Biochemist: What surface of the target does this antibody Fv cover?

Structural biologist: A largely acidic patch of helices and loops on a DUF3775 domain-containing protein from Rhodobacterales. Structures and effects on binding all come from a model, with nothing measured in an assay.

Biochemist: The target sequence is MTELAIPPHALRRMIEQLRTLSVADTPSEDAGHDMRRGELQAEIEALDRDQQHELVALLWLGRGDFTDDEWEDAVALARERHVGPCFDYVMSHPMAADELAAGLEEIGHDDVLSDVSR

The starting design is VH: EVQLVESGGGLVQPGGSLRLSCAASGFEFEKNWMNWVRQAPGKGLEWVSYISKKSSLIYYADSVKGRFTISRDNAKNSLYLQMNSLRAEDTAVYYCARNDYLTIDGRTRRAVDYWGQGTLVTVSS VL: DIVMTQSPLSLPVTPGEPASISCRSSQSLVDFAGKKKLDWYLQKPGQSPQLLIYLASNRASGVPDRFSGSGSGTDFTLKISRVEAEDVGVYYCMQSHARETFGQGTRLEIK

Co-folded model of the target and the binder:
């Protein structure tokens, strides 16, 4: 059984925040976008190192680079490779929200997303 | 034996709608990501959409966004593509395709490894 | 979207001779995990596409060893050491580093 150090509600919140940022809700007003971006950055930076490695590993699972049987290998690689600031790495992936959701699907934690009608 | 059998293609007028189906057998359908890929007559391949195992990730090519809807029913081993507001440039053979994990030397990659035979959609007056 | 450019678009080959197909991407296909997100497909006349090479260099099941892939970054190559009549068809590269896109295809023909 795969257990996550990141709390499930924090993951759902981050996915929702990423989806909000990818929707152009203020193309003529950037201040609201900057505030929401800063809120997400603070959320990710509040994660400890192990939780940040899990977030990166979830992203990689969703991208198809690892299977569910390889969860611990993905986390270990995230630790070894040190992707730099985790927020910057996540934001470098325009599909990050969907990739994190797919990663949760891969390890059987898609119930985190159940209130979105799944 | 893996099989993917597309159906639902045909002739439709511009602005019309059509629903494609893909019946899967010979593998555990619910454990695979699924794709639609199309090929206009005499042209190259164009990726249309994919859907994850439980539909947590759904993605569309820009050319079909807002008009096409991918879905799956894992209990029926079936993949669907609802196509609305069809245009002449949607004329193509539509392939159902499976993504599976390919592992070699401890390296894993999800890749499109099997394609159905396709179903022809013609959008014309 | 990542633009994939193949060359040549048409490749007439004498049977038994080698062939080489180039695929270039508008941005690197190597991710931080070190995976080269480039696959090759062959569509033989009248058939559906079939996977030849994944992760730039790994042959899919049943693919003869005369097919090989190489490359990194933005430049990738498919080679056929000795072309046979059954190799006729259109070869496509596809990237999956981002939203999947195909090259234009290279039509391989026997002279």
């Amino acid at each position: 059984m795969t257990e996550l150090a990141i709390p499930p509600h924090a993951l759902r919140r981050m996915i929702e925040q990423l989806r909000t940022l990818s929707v152009a809700d203020t193309p003529s007003e950037d201040a609201g976008h900057d505030m929401r971006r800063g809120e997400l950055q603070a959320e990710i930076e509040a994660l400890d190192r192990d939780q940040q490695h899990e977030l990166v590993a979830l992203l990689w699972l969703g991208r198809g680079d690892f299977t569910d049987d390889e969860w611990e290998d993905a986390v270990a690689l995230a630790r070894e490779r040190h992707v730099g600031p985790c927020f910057d790495y996540v934001m470098s992936h325009p599909m990050a929200a969907d990739e994190l959701a797919a990663g949760l699907e891969e390890i059987g934690h898609d119930d985190v997303l159940s209130d979105v009608s799944r | 034996e893996v099989q993917l059998v597309e159906s639902g293609g045909g002739l439709v007028q511009p602005g019309g709608s059509l629903r494609l189906s893909c019946a899967a057998s010979g593998f555990e359908f619910e454990k695979n990501w699924m794709n639609w890929v199309r090929q206009a007559p005499g042209k190259g391949l164009e990726w249309v959409s994919y859907i994850s195992k439980k539909s947590s990730l759904i993605y569309y090519a820009d050319s079909v966004k807002g008009r096409f809807t991918i879905s799956r029913d894992n209990a029926k081993n079936s993949l669907y593509l609802q196509m609305n507001s069809l245009r002449a440039e949607d004329t193509a053979v539509y392939y159902c395709a499976r993504n599976d994990y390919l592992t070699i030397d401890g390296r894993t990659r999800r890749a499109v490894d099997y394609w159905g035979q396709g179903t022809l959609v013609t959008v014309s007056s | 979207d990542i633009v994939m450019t193949q060359s040549p678009l048409s490749l007439p080959v004498t049977p038994g001779e080698p062939a080489s197909i180039s695929c270039r991407s508008s941005q690197s296909l190597v991710d931080f995990a070190g995976k080269k997100k480039l696959d090759w497909y062959l569509q033989k006349p009248g058939q559906s596409p079939q996977l030849l090479i994944y992760l730039a260099s790994n042959r899919a099941s049943g693919v003869p060893d005369r097919f090989s892939g190489s490359g990194s970054g933005t430049d990738f190559t498919l080679k056929i050491s000795r072309v046979e009549a059954e190799d006729v068809g259109v070869y496509y590269c596809m990237q999956s580093h981002a939203r999947e896109t195909f090259g234009q295809g290279t039509r391989l023909e026997i002279k």

How are residues labelled?

Structural biologist: H: and L: mark the heavy and light chains, each numbered sequentially; target residues have no prefix. Each candidate is built on and compared with the working design, the best so far.

Biochemist: What about L:alanine 33 to proline? This CDR-L1 alanine grazes Leu77 and Arg81.

Structural biologist: Predicted binding is improved, and this becomes the working design. Proline only brushes Leu77, but L:Asp31 gains a hydrogen bond to His93. A stiffer loop may position its neighbours better.

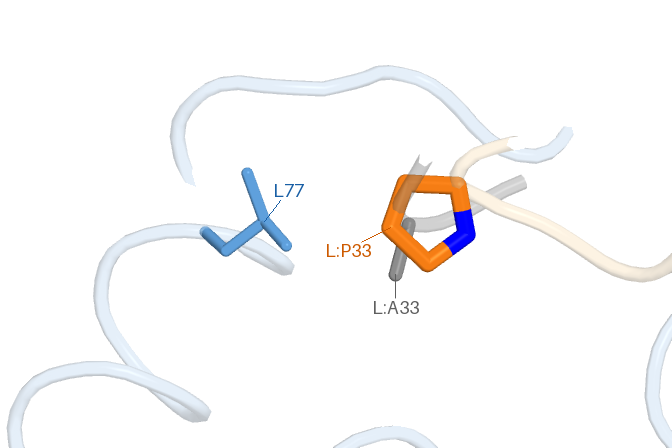
L:alanine 33 to proline near Leu77, with the old side chain gray, the new one orange and the target blue. Only one of the repeated predictions is pictured each time, with dashes for its possible hydrogen bonds; only those that persist from model to model count as bonds in the text.

Biochemist: Nearby, L:lysine 35 to asparagine? The lysine rests on Asp65 and hydrogen-bonds to its backbone.

Structural biologist: The modelled interaction holds about steady, so lysine stays. Asparagine also hydrogen-bonds to Asp65, suggesting the charge is dispensable.

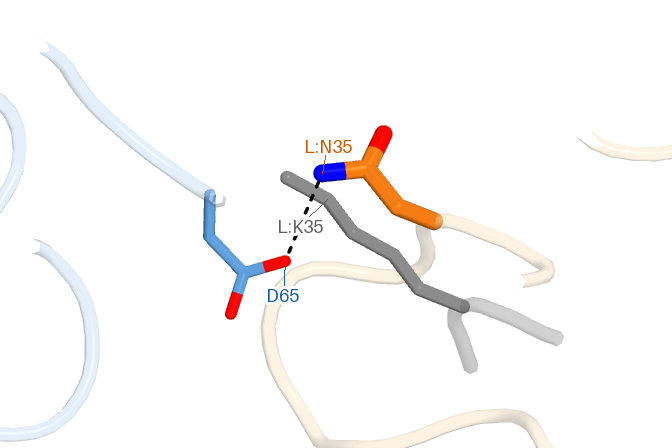
L:lysine 35 to asparagine beside Asp65.

Biochemist: In CDR-H2, H:lysine 53 to arginine? It has a backbone hydrogen bond with Glu105 and a salt bridge to Glu106.

Structural biologist: Predicted binding is essentially unchanged. Arginine keeps both and adds a bond to Glu106's backbone, but H:Tyr101 and H:Arg110 lose their links to that glutamate, perhaps cancelling the gain.

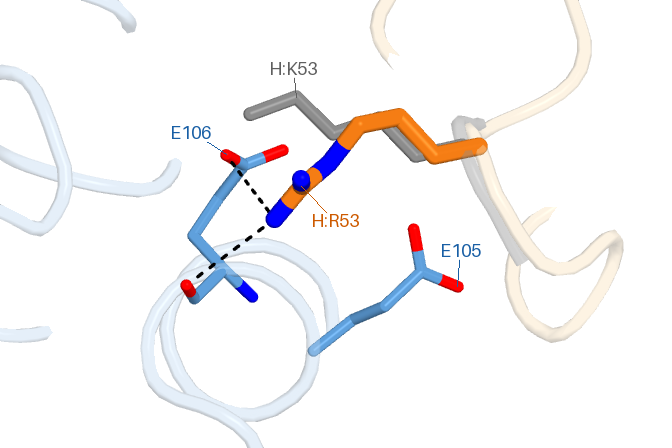
H:lysine 53 to arginine with Glu105 and Glu106.

Biochemist: And H:tyrosine 59 to arginine? The tyrosine hydrogen-bonds to Asp98 and lies against it and Arg118.

Structural biologist: It is expected neither to help nor to hurt. A salt bridge forms with Asp98, possibly offset by repulsion from nearby Arg19.

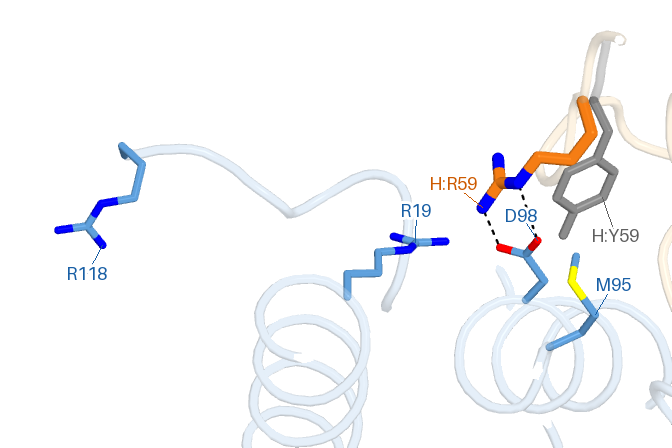
H:tyrosine 59 to arginine among Arg19, Met95, Asp98 and Arg118.

Biochemist: In CDR-H3, H:tyrosine 101 to phenylalanine with H:arginine 109 to proline? The tyrosine covers Gly64 and Thr67 and hydrogen-bonds to Glu106; the arginine bonds to Arg63's backbone and pairs with Asp65.

Structural biologist: This candidate is far less likely to bind, by the model, which cannot place it reliably. Proline might distort the loop, or the missing hydroxyl might matter; the pair cannot separate these.

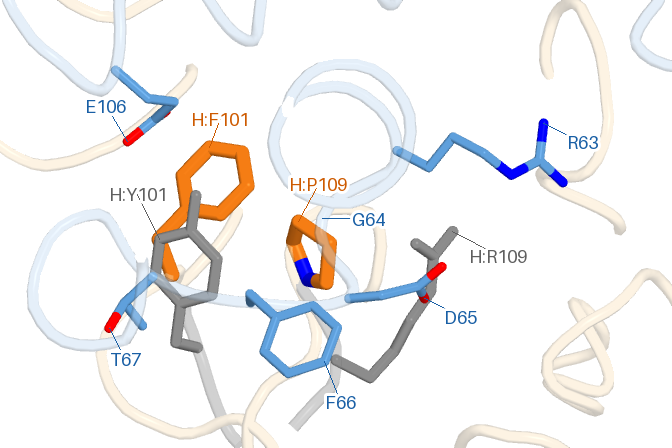
H:tyrosine 101 to phenylalanine and H:arginine 109 to proline, laid onto the earlier pose near Arg63, Gly64, Asp65, Thr67 and Glu106.

Biochemist: What about H:arginine 109 to methionine alone, at that same contact with Arg63 and Asp65?

Structural biologist: Predicted binding barely moves. Methionine merely skims Gly64, so the arginine's bonds seem expendable here, and their loss alone is unlikely to explain the previous result.

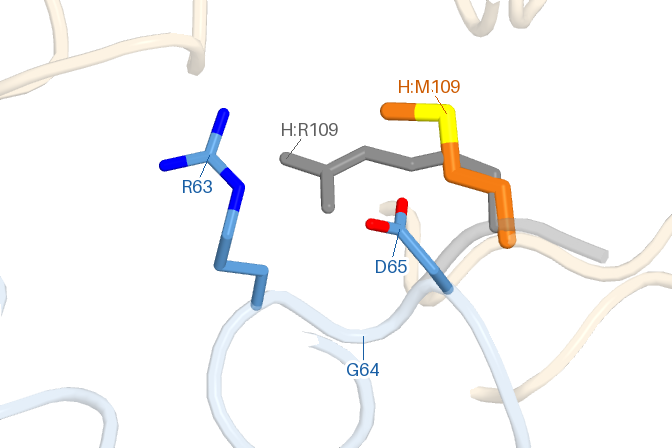
H:arginine 109 to methionine near Arg63, Gly64 and Asp65.

Biochemist: Take H:tyrosine 59 to isoleucine with L:phenylalanine 32 to leucine. The tyrosine meets Asp98 and Arg118; the phenylalanine sits against Trp60, Leu77, Arg81, Val83 and Tyr89.

Structural biologist: The modelled interaction gets stronger, and both mutations enter the working design. Isoleucine contacts Met95 and Asp98, leucine Trp60 and Asp65. Smaller hydrophobic side chains may fit more comfortably, though neither can be credited alone.

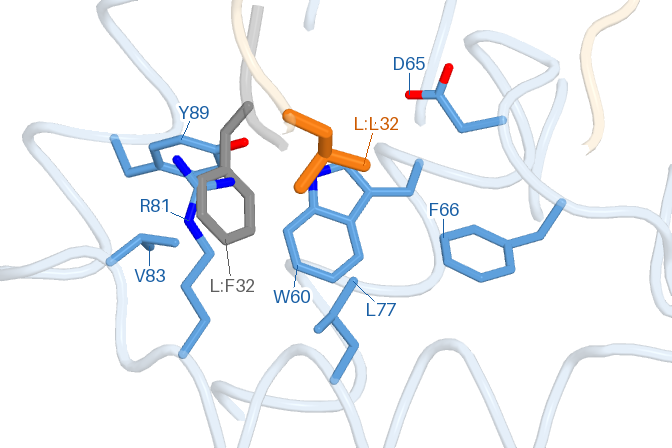
L:phenylalanine 32 to leucine near Trp60, Asp65, Leu77, Arg81, Val83 and Tyr89.

Biochemist: How about H:serine 56 to tyrosine? Serine nestles against Glu105, hydrogen-bonding through backbone and side chain.

Structural biologist: The model rates binding about equally likely, so serine stays. Tyrosine keeps the backbone bond and reaches Asp110 and Leu113, apparently trading a hydrogen bond for packing.

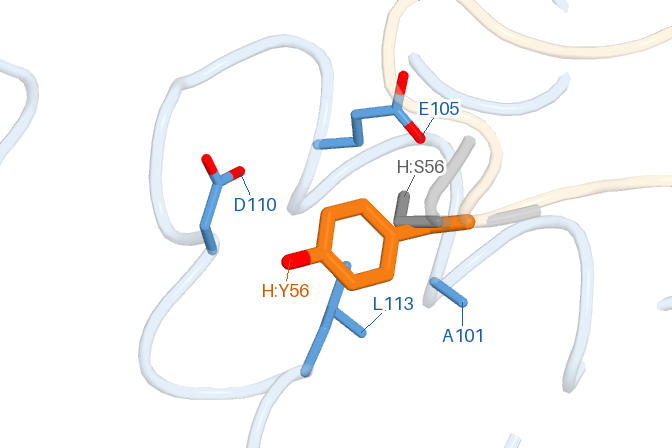
H:serine 56 to tyrosine near Glu105, Asp110 and Leu113.

Biochemist: And L:aspartate 31 to threonine? The aspartate forms a salt bridge with Arg63 and hydrogen bonds with Tyr89 and His93.

Structural biologist: That is predicted to diminish binding. Threonine only grazes Arg63 and Asp65, probably because a neutral hydroxyl cannot replace a carboxylate serving several partners.

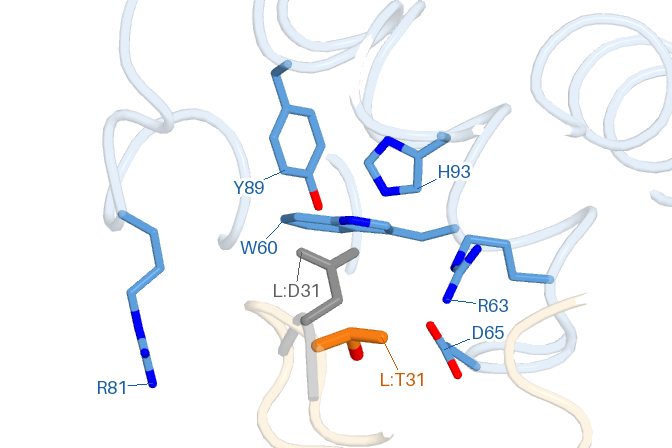
L:aspartate 31 to threonine near Arg63, Asp65, Tyr89 and His93.

Biochemist: What if H:serine 56 to tyrosine and L:aspartate 31 to threonine come together, at Glu105 and at Arg63, Tyr89 and His93?

Structural biologist: Predicted binding is sharply reduced. Threonine barely reaches Asp65, and tyrosine packs as before but loses the backbone bond to Glu105. A mutation tolerated alone may become costly once another anchor is gone.

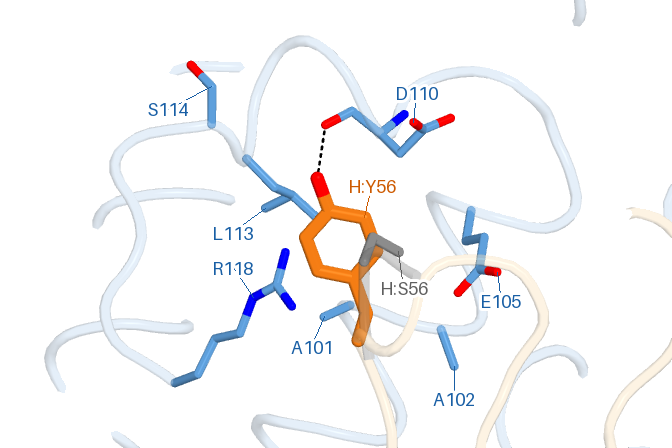
H:serine 56 to tyrosine in the double mutant, near Glu105, Asp110 and Leu113.

Biochemist: Consider L:lysine 37 to arginine. The lysine pairs with Asp65 and bonds to Arg63's backbone, close to that residue's positive charge.

Structural biologist: It is expected to hurt. Arginine retains those contacts but also presses against Arg63, plausibly worsening the repulsion.

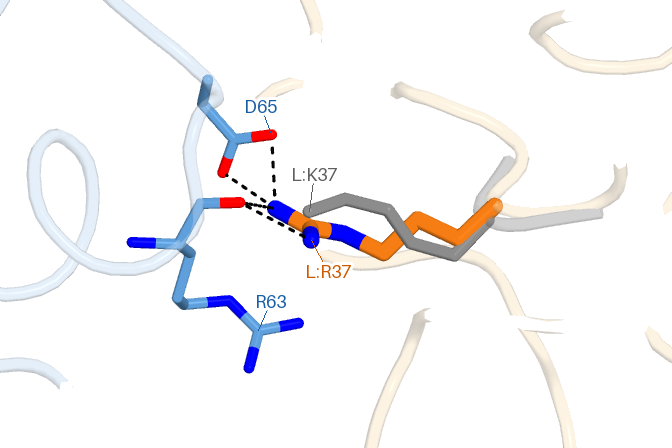
L:lysine 37 to arginine beside Arg63 and Asp65.

Biochemist: What of H:tyrosine 101 to glutamine with L:lysine 35 to asparagine? The tyrosine touches Gly64, Thr67 and Glu106, the lysine Asp65.

Structural biologist: Predicted binding stays level, and neither is kept. Glutamine still reaches Thr67, and asparagine bonds to Asp65. New contacts from H:Thr108 to Glu70 and H:Arg109 to Asp65 may compensate for the missing ring.

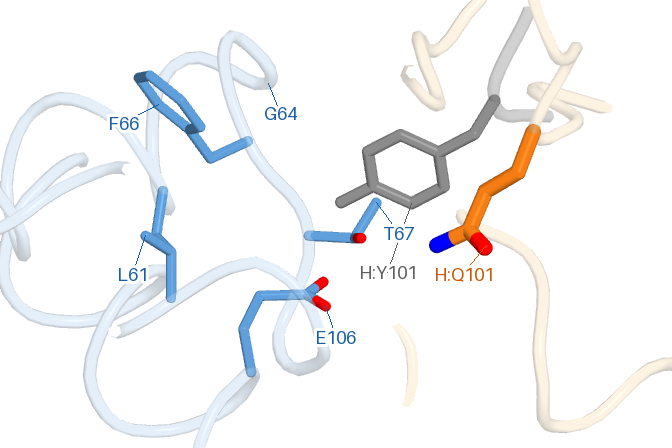
H:tyrosine 101 to glutamine near Gly64, Thr67 and Glu106.

Biochemist: And H:tyrosine 101 to asparagine alone, facing Gly64, Thr67 and Glu106?

Structural biologist: The modelled interaction gets weaker. Asparagine makes no lasting contact, while H:Thr108 loses its bond to Glu70 and H:Arg110 its bridge to Glu106. Shorter than glutamine, it may simply lack the reach.

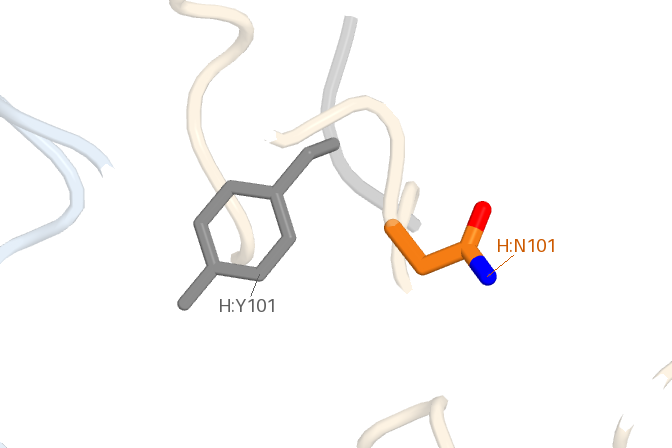
H:tyrosine 101 to asparagine, with the old binder laid onto the new pose and no target residue close enough to draw.

Biochemist: In CDR-L3, L:histidine 97 to aspartate? Histidine hydrogen-bonds to Arg63 through backbone and side chain.

Structural biologist: There is no appreciable change in predicted binding, so histidine remains. Aspartate keeps the backbone bond and forms a salt bridge, suggesting either polar partner suits Arg63.

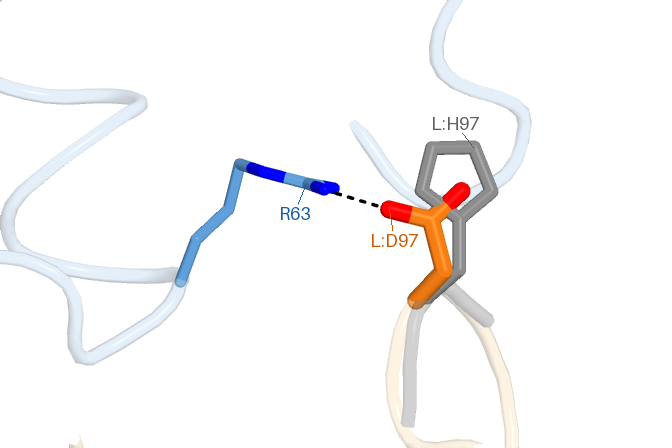
L:histidine 97 to aspartate beside Arg63.

Biochemist: How about L:lysine 37 to histidine, where lysine lies between Arg63 and Asp65?

Structural biologist: This is predicted to boost binding, and joins the working design. Histidine hydrogen-bonds to Asp65 and, being mostly neutral, probably relieves the repulsion from Arg63. H:Arg109 picks up bonds to Asp65 and Arg63's backbone, although H:Arg110 loses its bridge to Glu106.

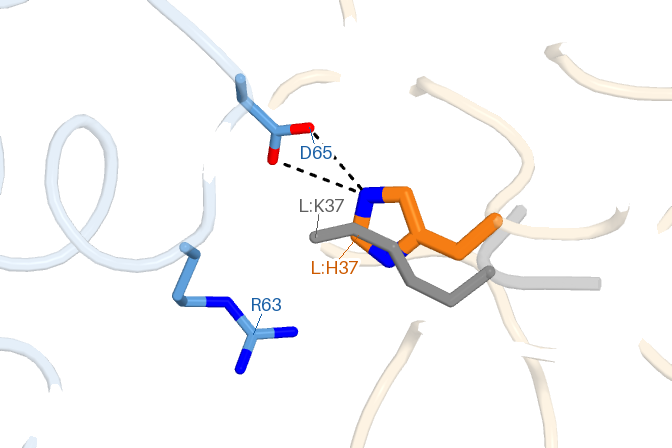
L:lysine 37 to histidine beside Arg63 and Asp65.

Biochemist: And H:isoleucine 59 to tyrosine with L:histidine 97 to leucine? The isoleucine rests on Asp98; the histidine bonds to Arg63.

Structural biologist: By the model, this candidate is less likely to bind. Tyrosine contacts Met95, while leucine lies against Arg63 without hydrogen bonding. Losing that polar partner could be responsible, but so could restoring the ring.

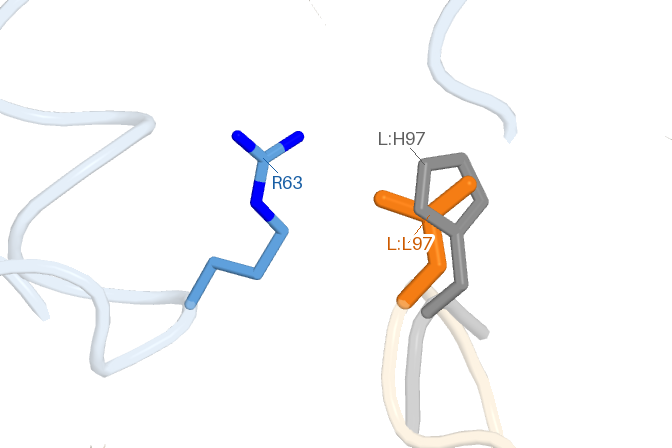
L:histidine 97 to leucine beside Arg63.

Biochemist: Which design is best overall?

Structural biologist: The one carrying H:Ile59, L:Leu32, L:Pro33 and L:His37. Its predicted binding is greatly improved over the start, and its interface is confidently modelled.

Its sequence is VH: EVQLVESGGGLVQPGGSLRLSCAASGFEFEKNWMNWVRQAPGKGLEWVSYISKKSSLIIYADSVKGRFTISRDNAKNSLYLQMNSLRAEDTAVYYCARNDYLTIDGRTRRAVDYWGQGTLVTVSS VL: DIVMTQSPLSLPVTPGEPASISCRSSQSLVDLPGKKHLDWYLQKPGQSPQLLIYLASNRASGVPDRFSGSGSGTDFTLKISRVEAEDVGVYYCMQSHARETFGQGTRLEIK

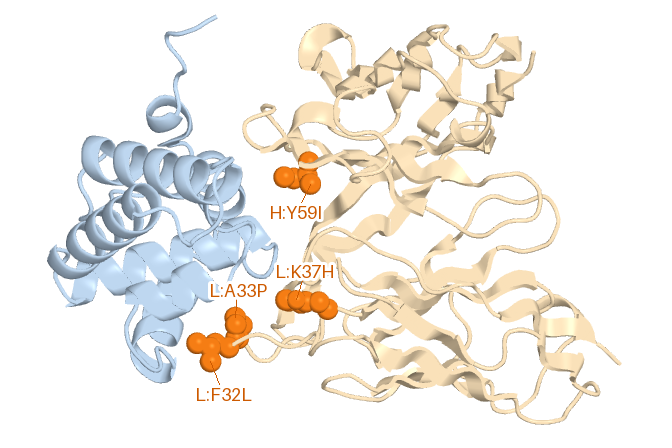
The final complex, with the target pale blue, the binder pale orange and side chains differing from the start as orange spheres.

Biochemist: So what does this target want from a binder?

Structural biologist: The predictions favor polar partners around Arg63: a carboxylate at L:31, also reaching Tyr89 and His93, and histidine or aspartate at L:97. Asp65 suits hydrogen-bond donors at L:35 and L:37, the latter preferably uncharged. Leucine at L:32 and proline at L:33 cover Trp60, while isoleucine at H:59 meets Asp98.

Across the site, H:Trp33, H:Ser52, H:Lys53, H:Lys54 and H:Ser56 offer donors and positive charge to Glu105, Glu106 and Asp110, though only positions 53 and 56 are probed. H:Arg110 holds the backbone around Gly64, and H:101 appears to need a side chain long enough to reach Thr67.

The predictions disfavor crowding Arg63 with positive charge, removing the L:31 carboxylate, shortening H:101 to asparagine, and combining H:Phe101 with H:Pro109. An added salt bridge alone brings no clear predicted gain.